The target is a TIGR00730 family Rossman fold protein from Acetobacteraceae.

Target sequence: MTIRSCSVFCGSRPGHDPAHMQVARALGTALGEAGLTLVYGGGTAGLMGAVADATLLAGGTVKGIIPRFLEAQEILHEGVTDLEVTEDMPSRKARLFEEADAYVILPGGFGTFDEFMEVLVNRQLGLSQRPIIILNTNGWADPLIALLQATQAQGFADAGAETLYEVVTDVPSVMRRLKKPSRA

Starting binder: SEEKKKEIAEIVGKNEALVRLAVLGKRRPNLSIKQLLKIAERAGYKYSEKEVKEVLEKFSLEEMEEVIKENV

In silico complex, binder last:
């Protein structure tokens, strides 16, 4: 399947390592230059805002999906190319998953992990075949990956569960995966 | 014109993001100068209103897009 849109799950904070903001900006620039639509939560803060605005600045299309109760607050990114307003947070998550052909995970808080685990479970259950890519800059995701591997090793996930997600360390590797879907 | 293309190319060579921000402003005229400055800042660039206004006033969308295409 040709990938034409990508959701990025990431923090609404910049974090303490400046590399995370730099990678978020580089990813956004690469998405925009590649003509991929960024689908995201519609906010302006932290890594999330950096990805969105770098994509816009690179000439790309950005679709924000935001629940109605947040629309009236200053967290709404009014500069996005396309805005979808949902009734609540559960419907916002469903739309973020449906509108993207692939998912990229950057550093983030518990909301980022919630989104990652939900798309991971959907893929595990065969409800999606969409790629899930962890961009593991400076090893930020090493504890998460170790937990996923331990879960499998302890018998709580099937053999081959490690193929449900992909781990890369730089933006060019993300873009290579997005441009040419593989069977892995 | 060729003179404007050369002038834009000089700006792109030193400040490509400024020209791209001006392109965004032309494509999306509903975005205020303040919104454009915030987009730039979150993308990692800090500009003054004056810098952005000067580029927007001096060059057309078509002139800027053509030069960006040639330099990308």
């Amino acid at each position: 399947m040709t990938i034409r849109s990508c959701s990025v799950f990431c923090g609404s904070r910049p974090g303490h390592d400046p590399a995370h903001m730099q990678v978020a900006r580089a990813l956004g620039t690469a998405l925009g230059e590649a003509g991929l639509t960024l689908v995201y939560g519609g906010g302006t803060a932290g890594l999330m805002g950096a990805v969105a605005d770098a994509t816009l600045l690179a000439g790309g299309t950005v679709k924000g999906i935001i629940p109605r109760f947040l629309e009236a607050q200053e967290i709404l990114h009014e500069g996005v190319t396309d805005l979808e307003v949902t009734e609540d947070m559960p419907s916002r998550k469903a739309r973020l998953f449906e509108e993207a052909d692939a998912y990229v995970i950057l550093p983030g808080g518990f909301g980022t992990f919630d989104e990652f685990m939900e798309v991971l479970v959907n893929r595990q259950l065969g409800l999606s075949q969409r790629p899930i890519i962890i961009l593991n800059t400076n090893g930020w995701a090493d504890p998460l990956i170790a937990l996923l591997q331990a879960t499998q090793a302890q018998g709580f996930a099937d053999a081959g569960a490690e193929t449900l997600y992909e781990v890369v360390t730089d933006v060019p590797s993300v873009m290579r995966r997005l441009k040419k879907p593989s069977r892995a | 014109s060729e003179e404007k293309k050369k002038e834009i190319a000089e700006i792109v060579g030193k400040n490509e993001a400024l020209v791209r921000l001006a392109v965004l402003g032309k494509r999306r005229p509903n975005l205020s100068i303040k919104q454009l400055l915030k987009i730039a800042e979150r993308a990692g660039y800090k500009y003054s209103e004056k810098e952005v206004k000067e580029v927007l006033e001096k060059f057309s969308l078509e002139e800027m897009e053509e030069v960006i295409k040639e330099n990308v």

All structures and binding outcomes here are computed predictions, and none has been measured.

## Mutant 1

Problem: The starting binder is the first working design. What happens on changing its Arg27 to Thr and Lys38 to Arg?

Solution: A large predicted loss, so neither replacement is kept. Arg27 only brushes target Gly59, and Lys38 target Asp53, which hardly explains why the mutant cannot be placed reliably.

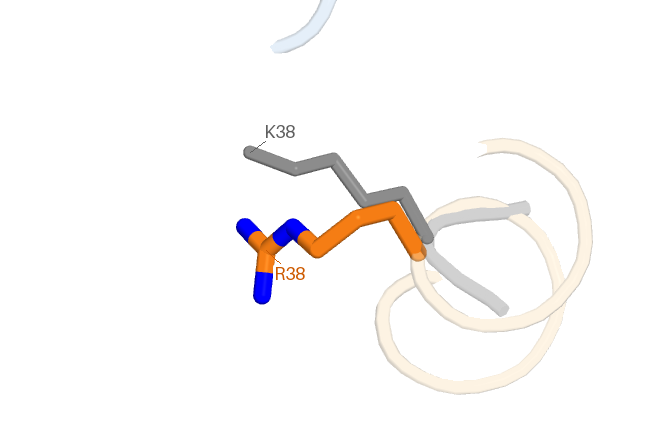
Binder Lys38 to Arg, old side chain gray and new orange, with no target residue (otherwise blue) close enough to draw. Throughout, dashed lines are the polar contacts of just the one model drawn; the text follows the consensus of the predictions, so the two can differ.

## Mutant 2

Problem: How does changing binder Arg42 to Tyr and Ala43 to Ile, both in helix 3, fare?

Solution: The mutant is a far poorer predicted binder. Originally, Arg42 forms a salt bridge with target Asp53, and Ala43 nestles against target Asp53 and Ala54. No convincing bound arrangement remains, perhaps because the new side chains crowd the target helix.

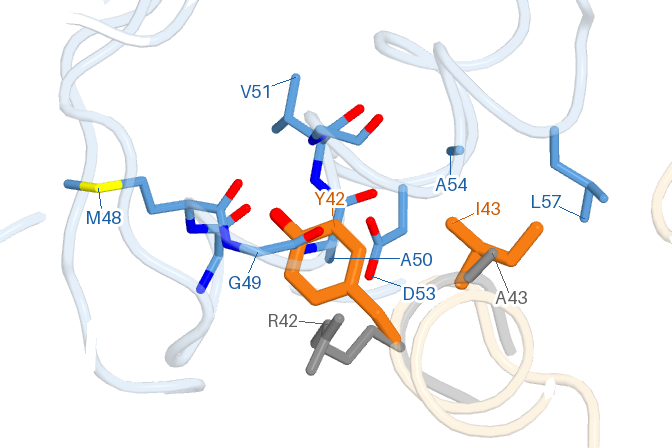
Arg42 to Tyr and Ala43 to Ile, overlaid on the earlier pose beside target Gly49, Asp53 and Ala54.

## Mutant 3

Problem: What follows from binder Arg20 to Asn and Ile39 to Glu?

Solution: A large predicted loss follows, with no dependable docking. Arg20 originally rests on target Leu57, and Ile39 on target Asp53, whose negative charge may repel the incoming glutamate.

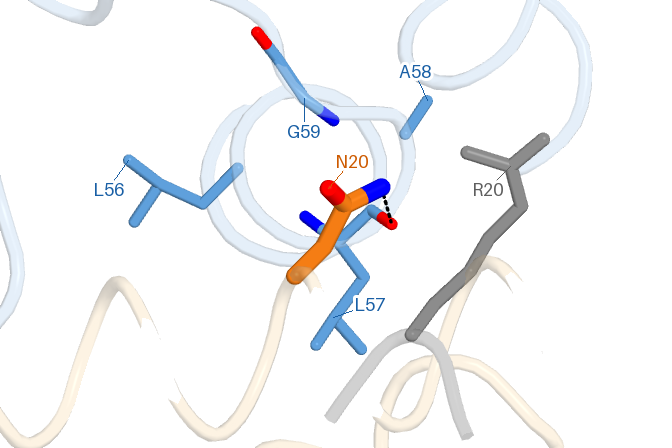
Arg20 to Asn near target Leu57 and Ala58.

## Mutant 4

Problem: How does the binder respond to Asn15 to Asp and Ala43 to Val?

Solution: It becomes a much poorer predicted binder. Loop position 15 stays off the interface. Val43 keeps alanine's contacts and adds target Arg25, while binder Arg27 gains a hydrogen bond and Arg42 leaves target Gly49. Despite the additions, branched valine may fit badly.

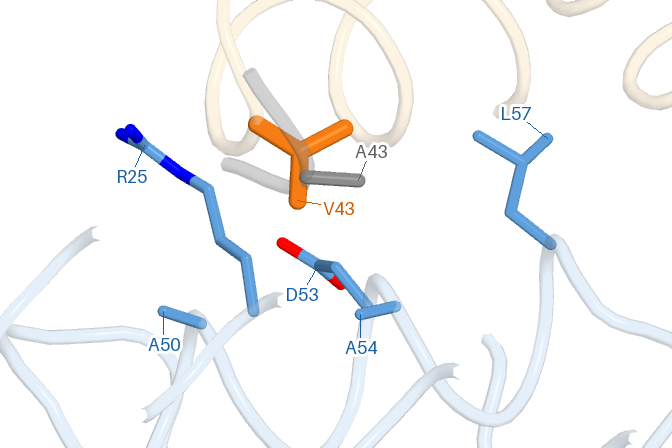
Ala43 to Val among target Arg25, Asp53 and Ala54.

## Mutant 5

Problem: What comes of binder Leu21 to Lys and Arg28 to Met?

Solution: The predicted loss is large, and the binding position becomes uncertain. Leu21 lies against target Leu57, a hydrophobic partner ill suited to lysine. Arg28 hydrogen-bonds to the target backbone at Gly79 and Val80, which methionine's side chain cannot imitate. Either replacement could be responsible.

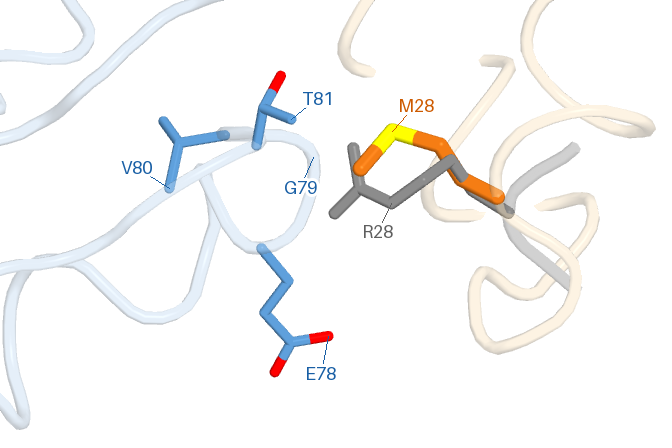
Arg28 to Met beside target Gly79 and Val80.

## Mutant 6

Problem: What do Asn30 to Asp and Tyr45 to His do in the binder's loops?

Solution: They bring a predicted gain and enter the working design. Position 30 makes no lasting contact, the smaller His45 only grazes target Leu57 where tyrosine packs, and binder Arg42 leaves target Gly49. These contacts do not explain the gain.

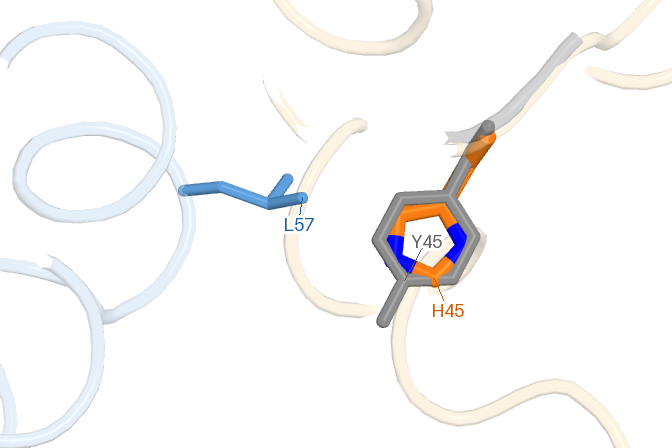
Tyr45 to His beside target Leu57.

## Mutant 7

Problem: How do binder Ile39 to Val and Arg42 to Lys compare with the working design?

Solution: They give a predicted loss and are dropped. Both still touch target Asp53, but Lys42 trades the salt bridge for a hydrogen bond to the backbone of target Thr44. Binder Ala43 shifts from target Asp53 to Leu57, so the shorter pair may seat helix 3 differently.

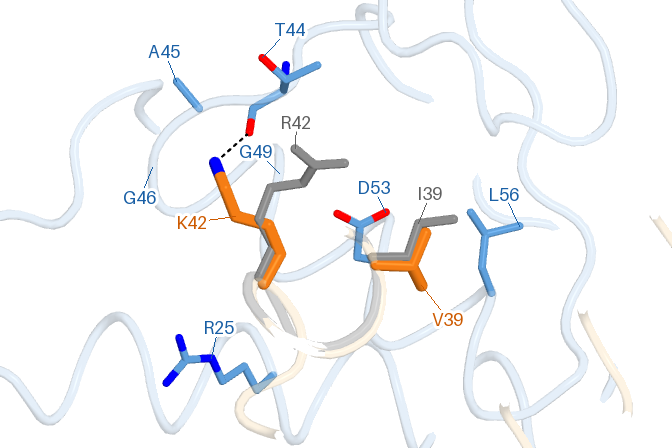
Ile39 to Val and Arg42 to Lys near target Arg25, Thr44 and Asp53.

## Mutant 8

Problem: What is the effect of binder Ile39 to Met and Val67 to Ile?

Solution: This is a far poorer predicted binder. Met39 keeps target Asp53 and also reaches Leu56 and His77, while position 67 in helix 5 stays off the interface. Flexible methionine may fit less well than isoleucine, though neither replacement is isolated.

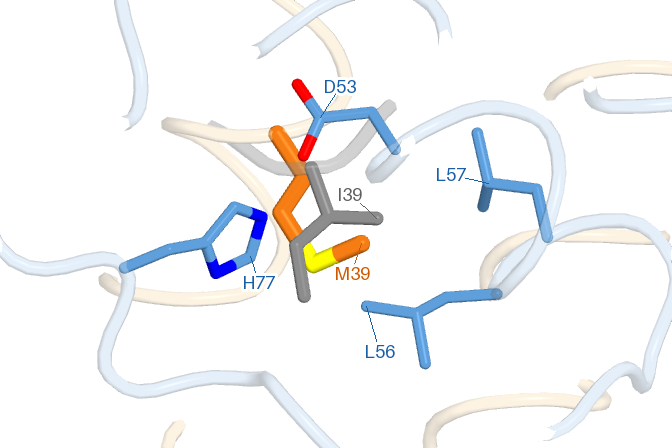
Ile39 to Met with target Asp53, Leu56 and His77.

## Mutant 9

Problem: What results from binder Lys38 to Ser, Ile39 to Val and Ala43 to Val?

Solution: A large predicted loss. Ser38 gives up a faint touch on target Asp53, Val39 retains that partner, and Val43 again meets target Arg25. Binder Arg42 gains a hydrogen bond to target His77, but crowding at position 43 may outweigh it.

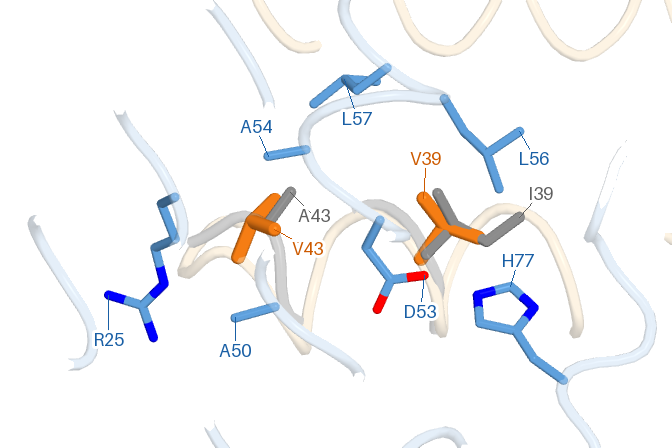
Ile39 to Val and Ala43 to Val near target Arg25, Asp53 and His77.

## Mutant 10

Problem: How does the binder fare with Ala17 to Tyr and Ile39 to Tyr?

Solution: It is a poorer predicted binder. Tyr17 presses on target Leu57, which alanine only skims, and Tyr39 leaves target Asp53 for His77 and a backbone hydrogen bond at Gly79. Binder Arg20, Arg42 and Ala43 all lose packing, suggesting that the rings displace them.

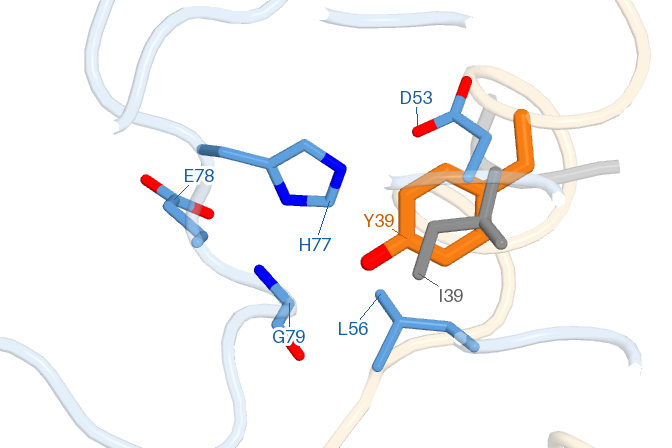
Ile39 to Tyr with target Asp53, His77 and Gly79.

## Mutant 11

Problem: What happens with binder Arg42 to Lys and Ala43 to Thr?

Solution: The pair causes a large predicted loss, and no credible complex forms. Both original residues touch target Asp53. Threonine branches like valine and may be too wide for alanine's niche.

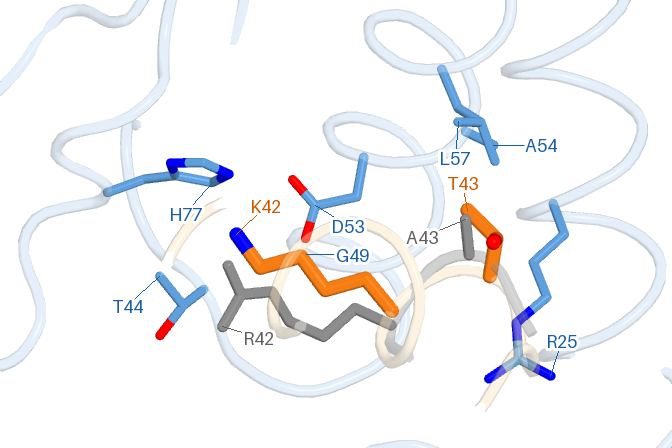
Arg42 to Lys and Ala43 to Thr, overlaid on the earlier pose near target Arg25, Asp53 and Ala54.

## Mutant 12

Problem: Where do binder Gln35 to Arg and Gly44 to Tyr lead?

Solution: To a much poorer predicted binder, with no reliable placement. Gln35 only grazes target Glu78, and Gly44 target Arg25. The loop may need glycine's flexibility, but these light contacts leave the cause open.

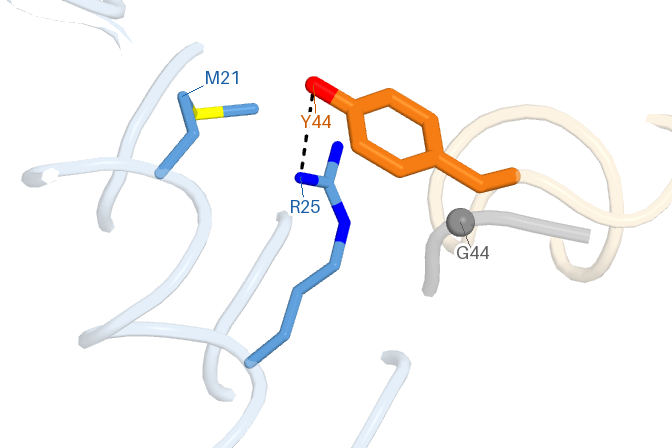
Gly44 to Tyr near target Met21 and Arg25.

## Mutant 13

Problem: What if binder Arg20 to Asn is paired with Arg42 to Lys?

Solution: Predicted binding is about unchanged, and the working design stays. Asn20 keeps target Leu57 but loses the salt bridge to Glu33 and the backbone hydrogen bond at Ala58. Lys42 loses its salt bridge too, yet holds target Arg25 through its backbone and packs against Gly49, Ala50 and Asp53. Neither bridge appears essential.

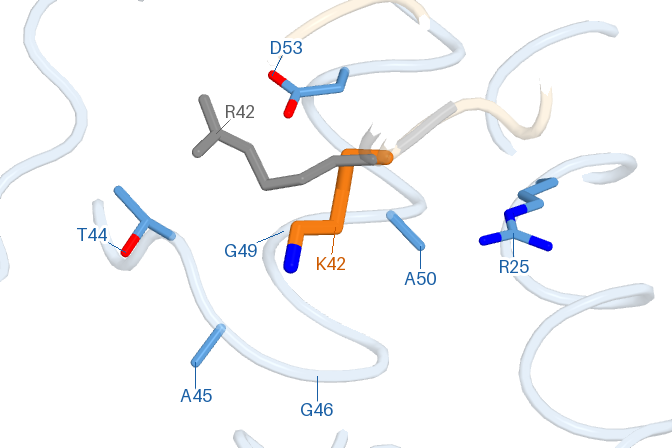
Arg42 to Lys among target Arg25, Gly49, Ala50 and Asp53.

## Mutant 14

Problem: What do binder Val12 to Leu, Glu16 to Leu and Asn71 to Glu do?

Solution: They make a better predicted binder, which becomes the working design. These positions, in helices 1, 2 and 5, have no stable target contact before or after. Binder Arg20 gains packing against target Glu33 and Ala58, so the effect may be indirect.

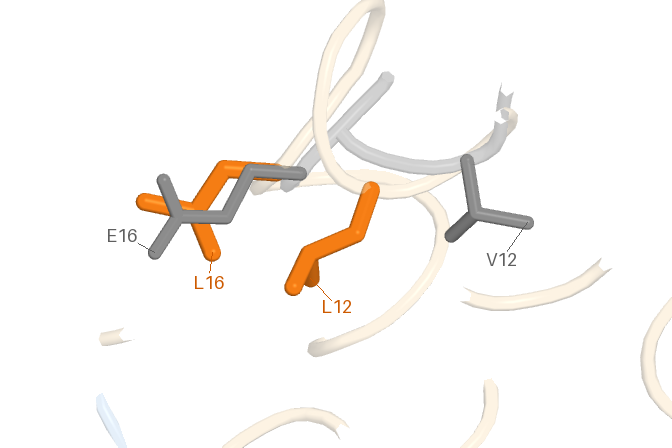
Val12 to Leu and Glu16 to Leu, with no target residue close enough to draw.

## Mutant 15

Problem: How do binder Asn15 to Asp, Tyr47 to Phe and Lys69 to Glu fare?

Solution: They leave predicted binding much the same and are not adopted. Neither the old nor the new side chains, in two loops and helix 5, engage the target consistently.

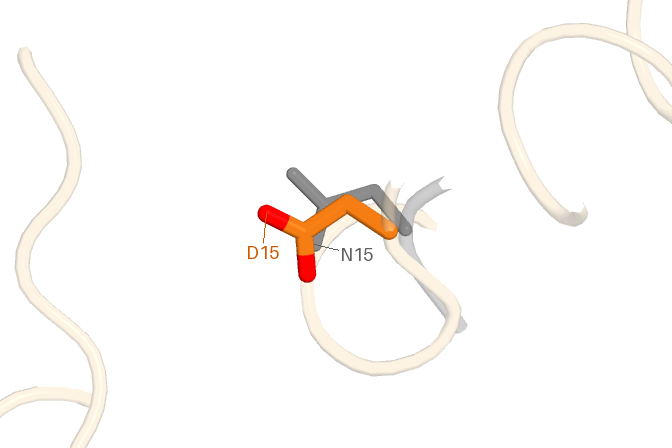
Asn15 to Asp, with no target residue in drawing range.

## Mutant 16

Problem: What comes of binder Leu16 to Pro, Ala43 to Val and Tyr47 to Phe?

Solution: A large predicted loss. Val43 exchanges target Ala54 and Leu57 for Arg25, and binder Arg20 loses its added packing, although helix 3 gains contacts with target His77 and Glu78. Positions 16 and 47 remain off the interface. Valine's bulk or proline's distortion of helix 2 could be responsible.

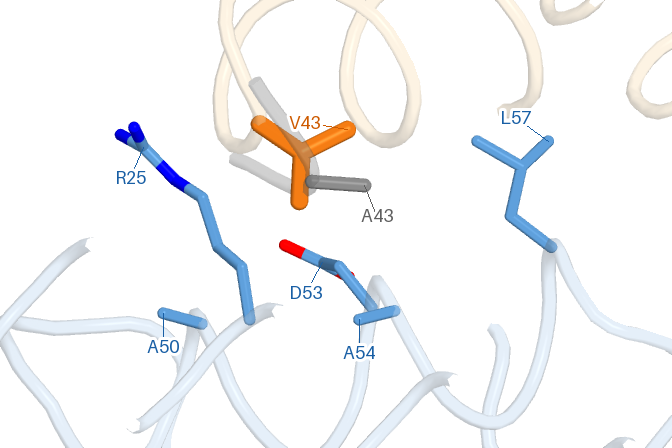
Ala43 to Val beside target Arg25, Asp53, Ala54 and Leu57.

## Mutant 17

Problem: What is the effect of binder Asn15 to Asp and Lys38 to Glu?

Solution: A predicted gain, and both join the working design. Position 15 remains out of contact, and Glu38, like lysine, only brushes target Asp53. The contacts offer no explanation, especially as this puts an acid near an acid.

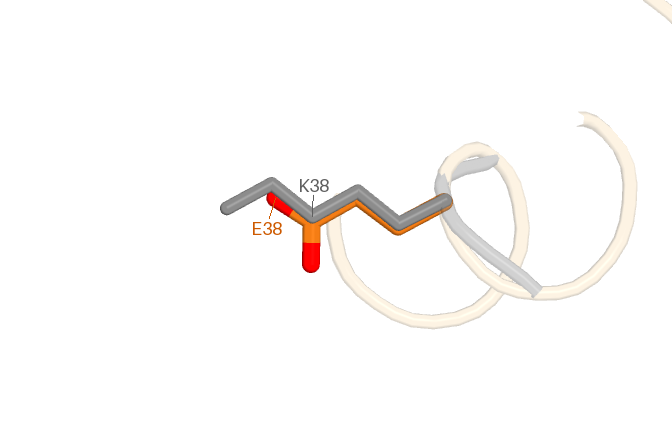
Lys38 to Glu, with no target residue near enough to show.

## Mutant 18

Problem: How does the binder respond to Leu21 to Gly and Ala43 to Phe?

Solution: It is a far poorer predicted binder, lacking any trustworthy placement, and is set aside. Glycine removes the side chain that meets target Leu57, while phenylalanine probably overfills alanine's space against target Asp53, Ala54 and Leu57.

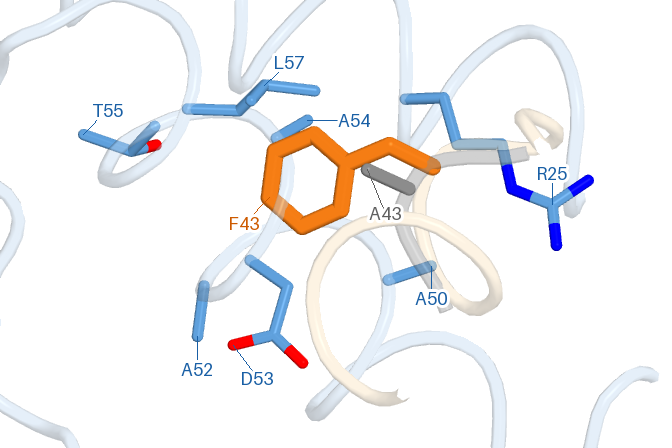
Ala43 to Phe, overlaid on the earlier pose against target Asp53, Ala54 and Leu57.

## What the predictions favor

The best design is mutant 17, a far better predicted binder than the start, with a confidently modelled interface. It carries Val12 to Leu, Asn15 to Asp, Glu16 to Leu, Asn30 to Asp, Lys38 to Glu, Tyr45 to His and Asn71 to Glu.

Final binder: SEEKKKEIAEILGKDLALVRLAVLGKRRPDLSIKQLLEIAERAGHKYSEKEVKEVLEKFSLEEMEEVIKEEV

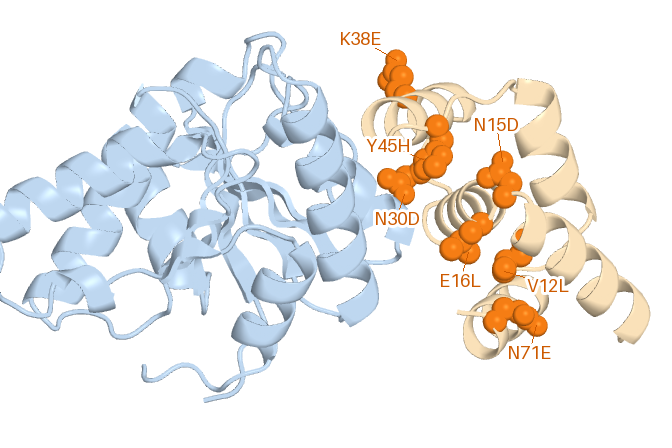
The final complex, target pale blue and binder pale orange, with side chains that differ from the start as orange spheres.

The predictions favor a close fit against the target helix bearing Asp53, Ala54, Leu56 and Leu57. The binder supplies tiny Ala43 and hydrophobic Ile39, Leu21 and Leu24. Around them, binder Arg42 pairs with target Asp53 and bonds to Arg25 through its backbone, Arg20 pairs with target Glu33, and Arg28 hydrogen-bonds to the backbone of target Gly79. These polar positions allow some latitude, since Asn20 and Lys42 are tolerated together.

The predictions argue against enlarging Ala43 or replacing Ile39 or Leu21: every such mutant fares worse, though always with other replacements present. Extra contacts alone do not ensure a gain. The favored designs preserve this core and vary the binder at or beyond the edge of the interface.